Q: The target is a bacterial phosphoribosyltransferase domain-containing protein: MTVIVDETQLNAHIKHLADDIYKTNSGNIVFLGLGDNGFILATRLSKFILQHFETTVLVGKLDVTLYKSYHNNDHFVNLGKSDISFSLQNKTVILISDQVNTGKTMIAGLNALSDYGEPLVVKCCCLIFRECMTRPIHFQYIGETIAKSVVASLTCCFYEKDGEDCVKHVVHKEDYV

The starting minibinder is: SDVEIIRKVFNDAAREQIKKGASRREVERAARSALRKQIDRTGKSLRVPPKELKRLMQEALNQ

Computed backbone of the complex, before any changes:
Amino acid sequence: MTVIVDETQLNAHIKHLADDIYKTNSGNIVFLGLGDNGFILATRLSKFILQHFETTVLVGKLDVTLYKSYHNNDHFVNLGKSDISFSLQNKTVILISDQVNTGKTMIAGLNALSDYGEPLVVKCCCLIFRECMTRPIHFQYIGETIAKSVVASLTCCFYEKDGEDCVKHVVHKEDYV
Amino acid sequence: SDVEIIRKVFNDAAREQIKKGASRREVERAARSALRKQIDRTGKSLRVPPKELKRLMQEALNQ
């Protein structure tokens, strides 16, 4: 596997995202991470904002597995638990994903969100944008654009889960996001 | 089994919505939401083949 975004670059993107999110919202924001990687990313963004702006942003995890479309030949899916311990009422919710290909996972996130309340505003954030959107979703916050036409498959690695911080080229097969 | 749990949750939620005259889309949404709430409440994930999940939803919608 080839490293495309190294640890220094990854951390710089996270810092820029957190700074941009904080400075472009008037407050009352919460983060919901989509899946494990989205939650890790959301947690890091929140920690940066606390450290540098002395502001607490609550973080939840939004499971989207019940709202995703699956290929018929997939083996098994684990229908998982969300973890949202705060109200979305009158909040600006930032939905956070590690990478975005078609936007279908983010659509699933918007659908899943409705089970937990009615936020005032919903905005979308991703670390890696793949420029192969098949849905008209605007992403207000993008860490880096790495077109799928240039790199067919990527995986985002975080120290908390993978023991390293990077974005790697996966040589084998397309991922579905 | 996880399949039987899903079947029961989907069927119960769908039946209630069908009695209220809900649209097919509304029934499907309610069934998903009910399963979501079950998983969140129990803290236990459910493991299922995607084909089976689709079949269980169609079964609930067509009752």
């Amino acid at each position: 596997m080839t490293v495309i975004v190294d640890e220094t670059q990854l951390n710089a993107h996270i810092k820029h995202l957190a700074d941009d999110i904080y400075k472009t919202n008037s407050g009352n924001i919460v983060f919901l991470g989509l899946g494990d990687n989205g939650f890790i990313l959301a947690t890091r963004l929140s920690k940066f904002i606390l450290q540098h702006f002395e502001t607490t942003v609550l973080v939840g995890k939004l499971d989207v597995t019940l709202y995703k479309s699956y290929h018929n030949n997939d083996h098994f899916v684990n229908l998982g638990k969300s973890d949202i311990s705060f109200s979305l009422q009158n909040k600006t919710v930032i939905l956070i994903s590690d990478q975005v290909n078609t936007g279908k996972t983010m659509i699933a996130g918007l659908n899943a969100l409705s089970d937990y309340g009615e936020p005032l505003v919903v905005k979308c954030c991703c670390l890696i944008f793949r420029e192969c959107m098949t849905r008209p979703i605007h992403f207000q916050y993008i860490g880096e654009t790495i077109a799928k036409s240039v790199v067919a498959s990527l995986t985002c690695c975080f120290y908390e889960k993978d023991g390293e911080d990077c974005v790697k080229h996966v040589v084998h097969k397309e991922d579905y996001v | 089994s996880d399949v039987e749990i899903i079947r029961k949750v989907f069927n119960d939620a769908a039946r209630e919505q069908i009695k209220k005259g809900a649209s097919r889309r509304e029934v499907e949404r309610a069934a998903r939401s009910a399963l979501r709430k079950q998983i969140d409440r129990t803290g236990k994930s459910l493991r299922v083949p995607p084909k089976e999940l689709k079949r269980l939803m169609q079964e609930a919608l067509n009752q």

A: All the structures and outcomes here are computed predictions, untested by experiment.

Q: The first candidate carries I39N, S45I and L46M. Is predicted binding up, down or flat?

A: Far down, so the starting design remains the baseline. Binder I39 rests against target L79, G80 and K81, L46 also meets L79, and S45 only grazes the target. The candidate cannot be placed with confidence, so its contacts are unknown. Disturbed packing around L79 is plausible, but no single edit can be blamed.

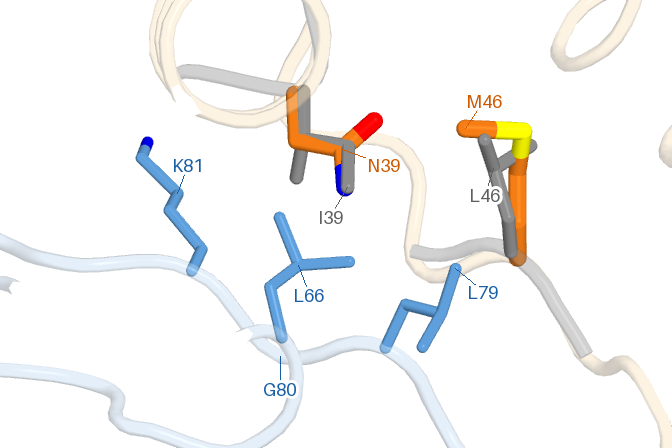
I39N and L46M near target L66, L79, G80 and K81, with old side chains gray, new ones orange and target residues blue. Only one of the repeated predictions is pictured each time, with dashes for its possible hydrogen bonds; a bond that most other predictions lack is treated as absent in the text.

Q: Is binding impaired by K51R?

A: Not at all; it is predicted to improve, and this becomes the baseline. The lysine, in binder helix 3, only brushes target N72. Arginine lies against target N73, shares a backbone hydrogen bond with it and forms a salt bridge with D74, while binder P50 also reaches N73. Closer engagement of this target loop probably explains the gain.

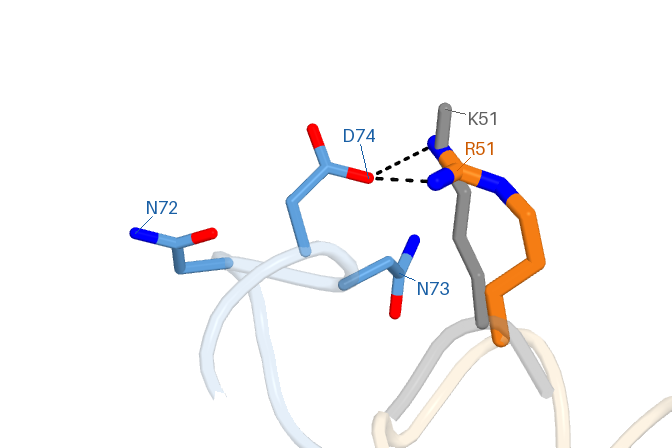
K51R beside target N72, N73 and D74.

Q: Which way does affinity move with S45G?

A: Predicted affinity stays about level, and the edit is not kept. This binder loop serine skims target L79 and G80, and glycine still skims L79, so the side chain seems to contribute little.

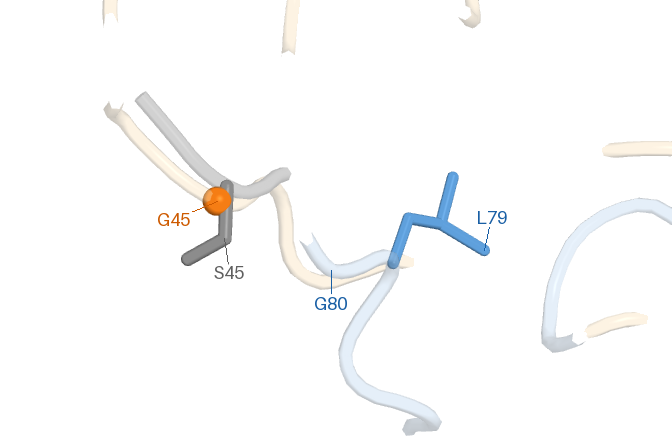
S45G beside target L79 and G80.

Q: How do R36Q, V48I and P50V alter recognition of the target?

A: Modelled recognition improves, and all three join the baseline. In binder helix 2, Q36 gives up arginine's salt bridge to target D63 and its contact with D115 and Y116, but still touches L66 and bonds to the G80 backbone. Binder I48 retains the backbone pairing with target V77. V50 adds a backbone hydrogen bond with target H75, which fits valine having the amide hydrogen that proline lacks. Binder L53 also shifts from target L79 to L66, and binder K54 bonds to the target's Y70 backbone. The edits arrive together, so none earns sole credit.

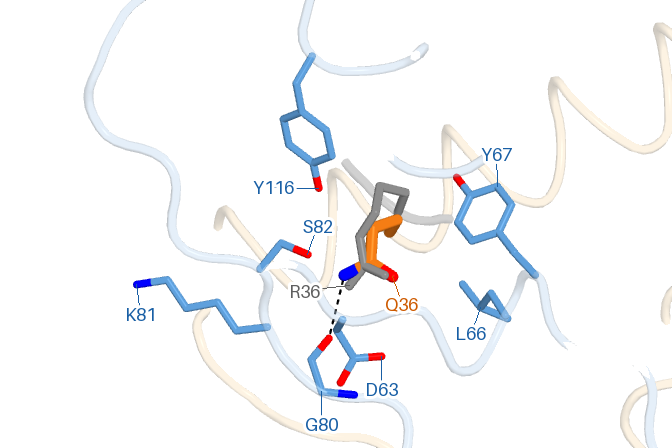
R36Q among target D63, L66, G80 and Y116.

Q: For L46Q, what is the direction of any change in binding?

A: Steeply downward in the prediction, so the baseline stands. Position 46, on the binder's strand, keeps its backbone hydrogen bond with target L79 but loses the packing against it. Binder I6 and I48 pick up contact with L79, while binder R47 loses its bond to target N78. Polar glutamine is probably a poor cover for the target's greasy leucine.

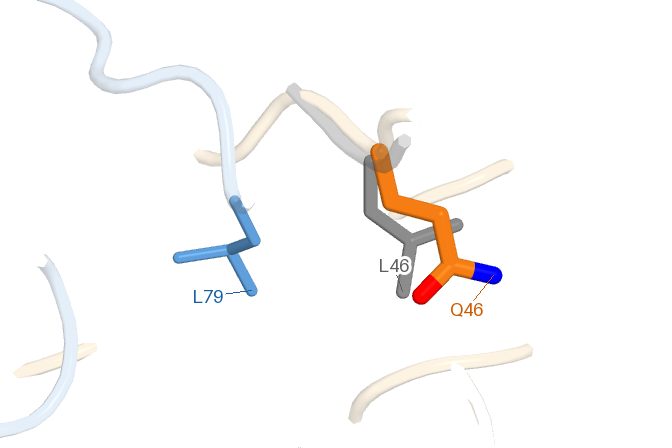
L46Q beside target L79.

Q: Up, down or flat after L35S, Q36I and K54Q?

A: Predicted binding is far down, and none is kept. In the baseline, binder L35 and Q36 cover target L66, Q36 bonds to target G80, and binder K54 bonds to target Y70 and N73. No reliable arrangement emerges for the candidate. Serine offers less nonpolar surface and isoleucine has no hydrogen-bonding side chain, but these are only possible causes.

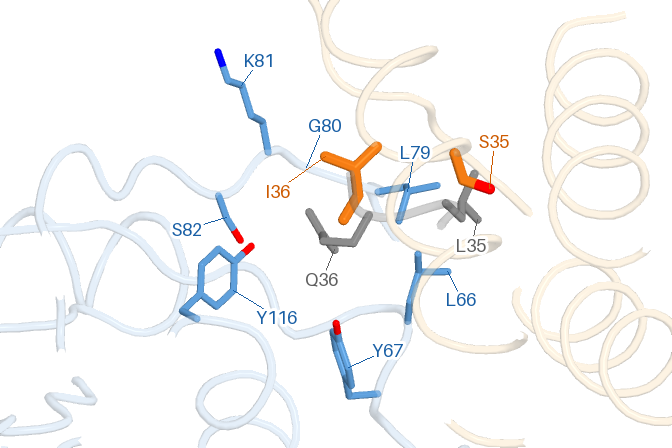
Q36I and L35S near target L66, Y67, L79 and G80.

Q: Do V27T, S45G and R51K impair binding?

A: No, it is predicted to be roughly preserved, and the baseline stays. Binder position 27 has no lasting target contact either way, and 45 remains marginal. K51 loses the salt bridge to target D74 but, unlike the starting lysine, holds on to N73. The bridge itself therefore looks dispensable here.

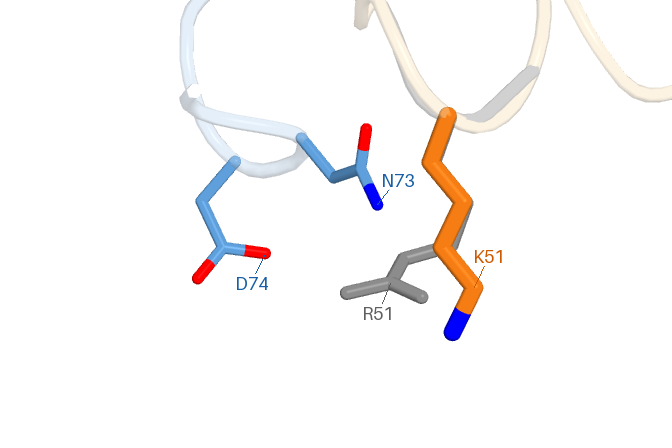
R51K beside target N73 and D74.

Q: Where does affinity go with L35V, I39A and R51E?

A: Computed affinity falls sharply, so these are dropped. Binder V35 still reaches target L66, but the small A39 hardly meets L79, G80 and K81, where isoleucine sits snugly. Binder E51 lets go of target N73 and D74, perhaps because glutamate and aspartate repel. Either loss could matter, and this candidate does not separate them.

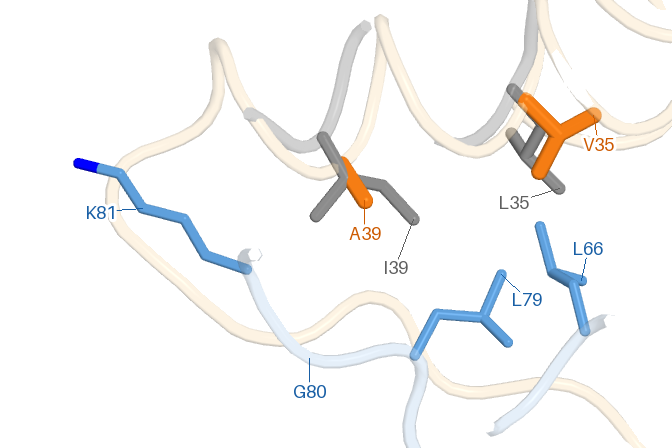
I39A and L35V near target L66, L79, G80 and K81.

Q: What do R32L, S33Y and R51K do to recognition?

A: It worsens in the prediction, and the baseline holds. Binder L32 still lies against target L66 and Y67, without arginine's bond to the L66 backbone. Y33 replaces serine's hydrogen bond to target D115 with simple contact, K51 loses the D74 bridge, and binder D40 loses its bond to target Y116. Since R51K is tolerated in an earlier candidate, suspicion falls on the helix 2 edits, possibly the bulky tyrosine.

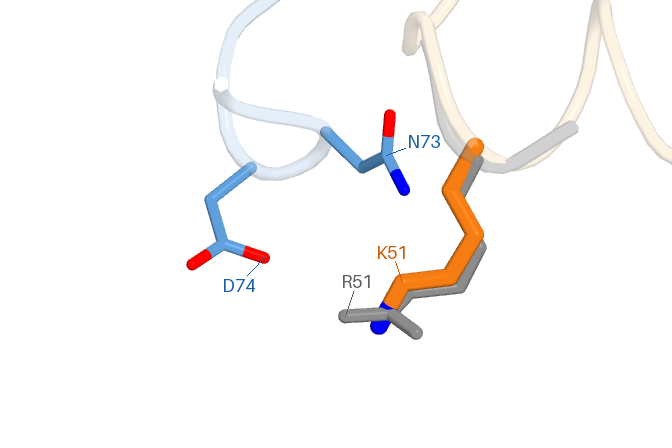
R51K next to target N73 and D74.

Q: For the candidate with R32K, I39N and R51T, which way does binding change, if at all?

A: Predicted binding deteriorates greatly, and nothing carries forward. Binder K32 keeps target Y67 but loses L66, N39 keeps L79 but loses G80 and K81, and T51 only grazes N73. Binder L46 also slips off the L79 side chain. Every candidate so far that replaces I39 fares badly, suggesting a need for nonpolar bulk there, though other edits always come along.

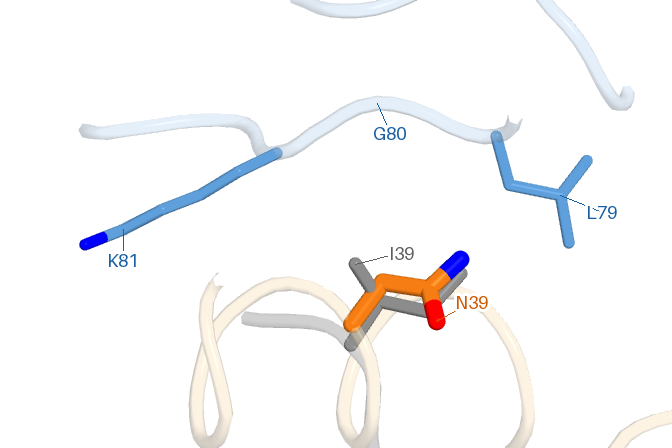
I39N beside target L79, G80 and K81.

Q: Is binding up, down or flat after R47H?

A: Essentially flat, as modelled, so the baseline keeps arginine. Histidine still leans on target F76 but lacks the hydrogen bond to N78. That bond seems to add little while the aromatic ring remains covered.

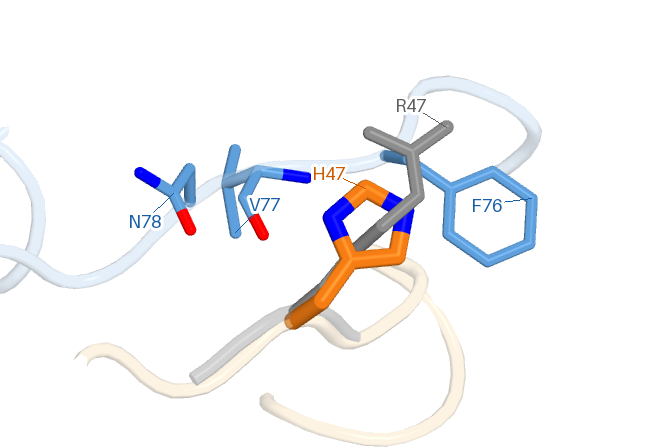
R47H beside target F76, V77 and N78.

Q: Is binding impaired by S33H, D40Y and K54H?

A: Yes, severely in the prediction, and they are discarded. Binder H33 loses the hydrogen bond to target D115. Y40 touches target K81 and D83 instead of bonding to S82 and Y116, and H54 gives up the bonds to target Y70 and N73. Binder R29 and Q36 also lose their bonds to the target backbone, although Q36 gains one to S82. The rings probably fit poorly into this polar network.

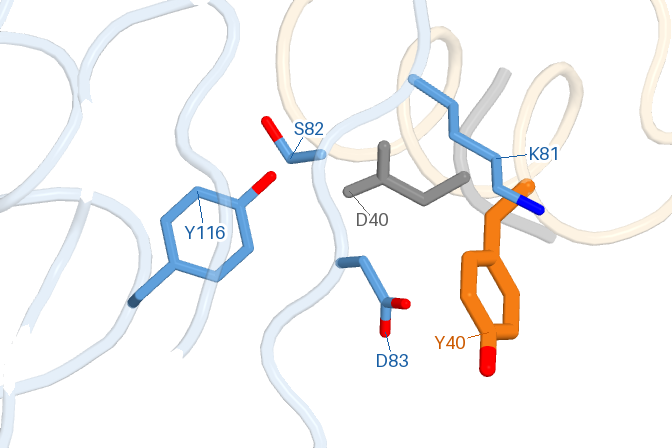
D40Y among target K81, S82, D83 and Y116.

Q: Which direction does affinity take with I48V?

A: It is expected to stay about where it is, and I48 remains in the baseline. Both residues pair with the backbone of target V77, and both are beta-branched, which suits a strand. This suggests that the earlier gain owes more to R36Q, P50V or both than to V48I.

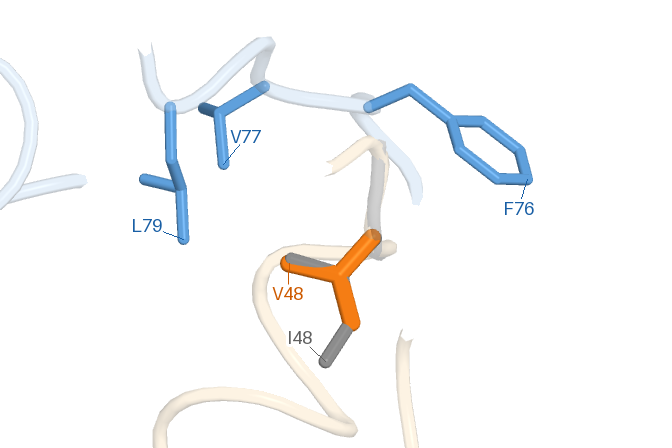
I48V near target F76, V77 and L79.

Q: How do R29M, R47P and L53R affect recognition?

A: Predicted recognition is much worse, leaving the baseline unchanged. There, binder R29 bonds to target N111 and forms a salt bridge with D115, R47 meets target F76 and N78, and L53 touches target L66. The candidate has no trustworthy placement, so only chemistry offers clues: methionine cannot form a salt bridge, proline can distort a strand, and arginine brings charge to a nonpolar contact.

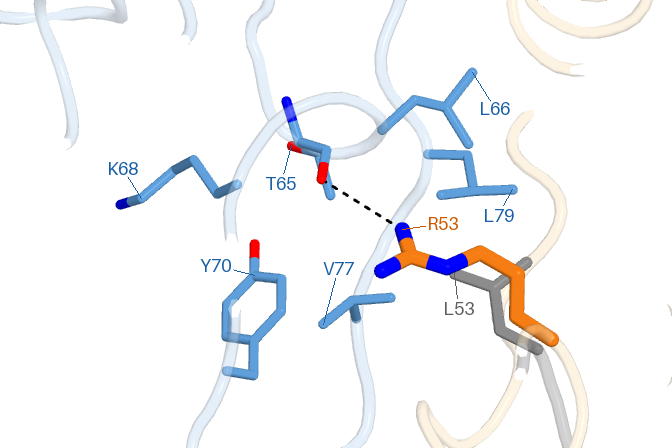
L53R near target L66, Y70, V77 and L79.

Q: For R32I, Q38H and P49R, what is the direction of any change?

A: Upward: predicted binding improves, and this becomes the baseline. Binder I32 stays against target L66 and Y67 despite losing the bond to the L66 backbone, and position 38 has no stable contact before or after. Binder R49 keeps proline's contact with target F76, reaches D74 and bonds to its backbone. Binder R29 also gains a bond to target N111, and Q36 meets target Y67. R49 is a plausible contributor, but its effect is not isolated.

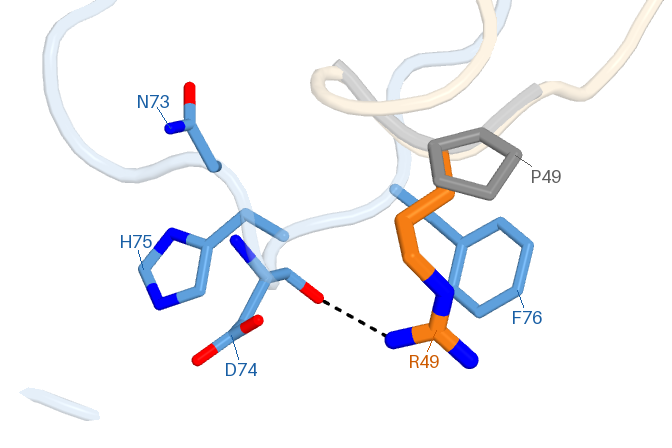
P49R beside target N73, D74, H75 and F76.

Q: Up, down or flat with E16A, V27T and R51K?

A: About flat in the prediction, so they are not adopted. Binder positions 16 and 27 have no persistent target contact. K51 again holds target N73 without the D74 bridge. Binder R49 loses its packing against D74, while V50 and K54 gain contacts nearby, which may compensate.

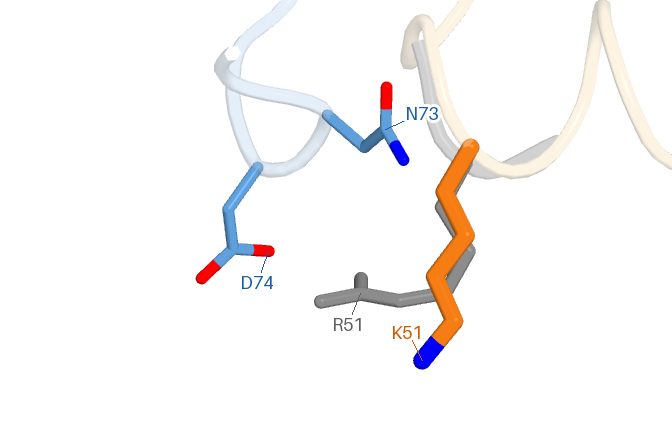
R51K alongside target N73 and D74.

Q: Which design is best overall?

A: The one carrying R32I, R36Q, Q38H, V48I, P49R, P50V and K51R. It is predicted to bind far better than the start, with a confidently modelled interface. Its sequence is: SDVEIIRKVFNDAAREQIKKGASRREVERAAISALQKHIDRTGKSLRIRVRELKRLMQEALNQ

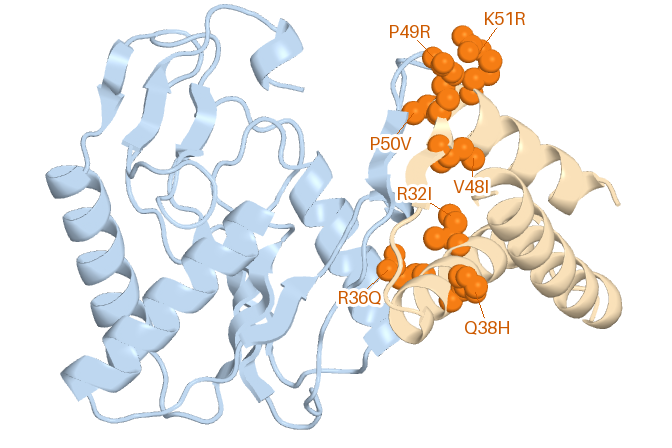
The whole final complex, with the target pale blue, the binder pale orange and side chains that differ from the start as orange spheres.

Q: What does this target want from a binder?

A: The predictions favor nonpolar cover for target L66 and L79, supplied by binder I32, L35, I39, L46, I48 and L53. The case for leucine at 46 is clearest, while that for a bulky hydrophobe at 39 rests on combined edits. They also favor backbone pairing from binder 46, 48, 50 and 51 to target L79, V77, H75 and N73. Valine or isoleucine serves at 48, arginine or histidine at 47, and arginine or lysine at 51 once the target loop is engaged. Arginine at 49 and valine at 50 each replace proline in improved candidates.

Around this core, the favored design keeps polar links from binder R29 and S33 to target D115, Q36 to target G80, D40 to target S82 and Y116, and K54 to target Y70 and N73. The predictions argue against glutamine at 46 and, less directly, against small or polar residues at 35 and 39, rings at 33, 40 and 54, proline at 47, an acid at 51 and a charge at 53.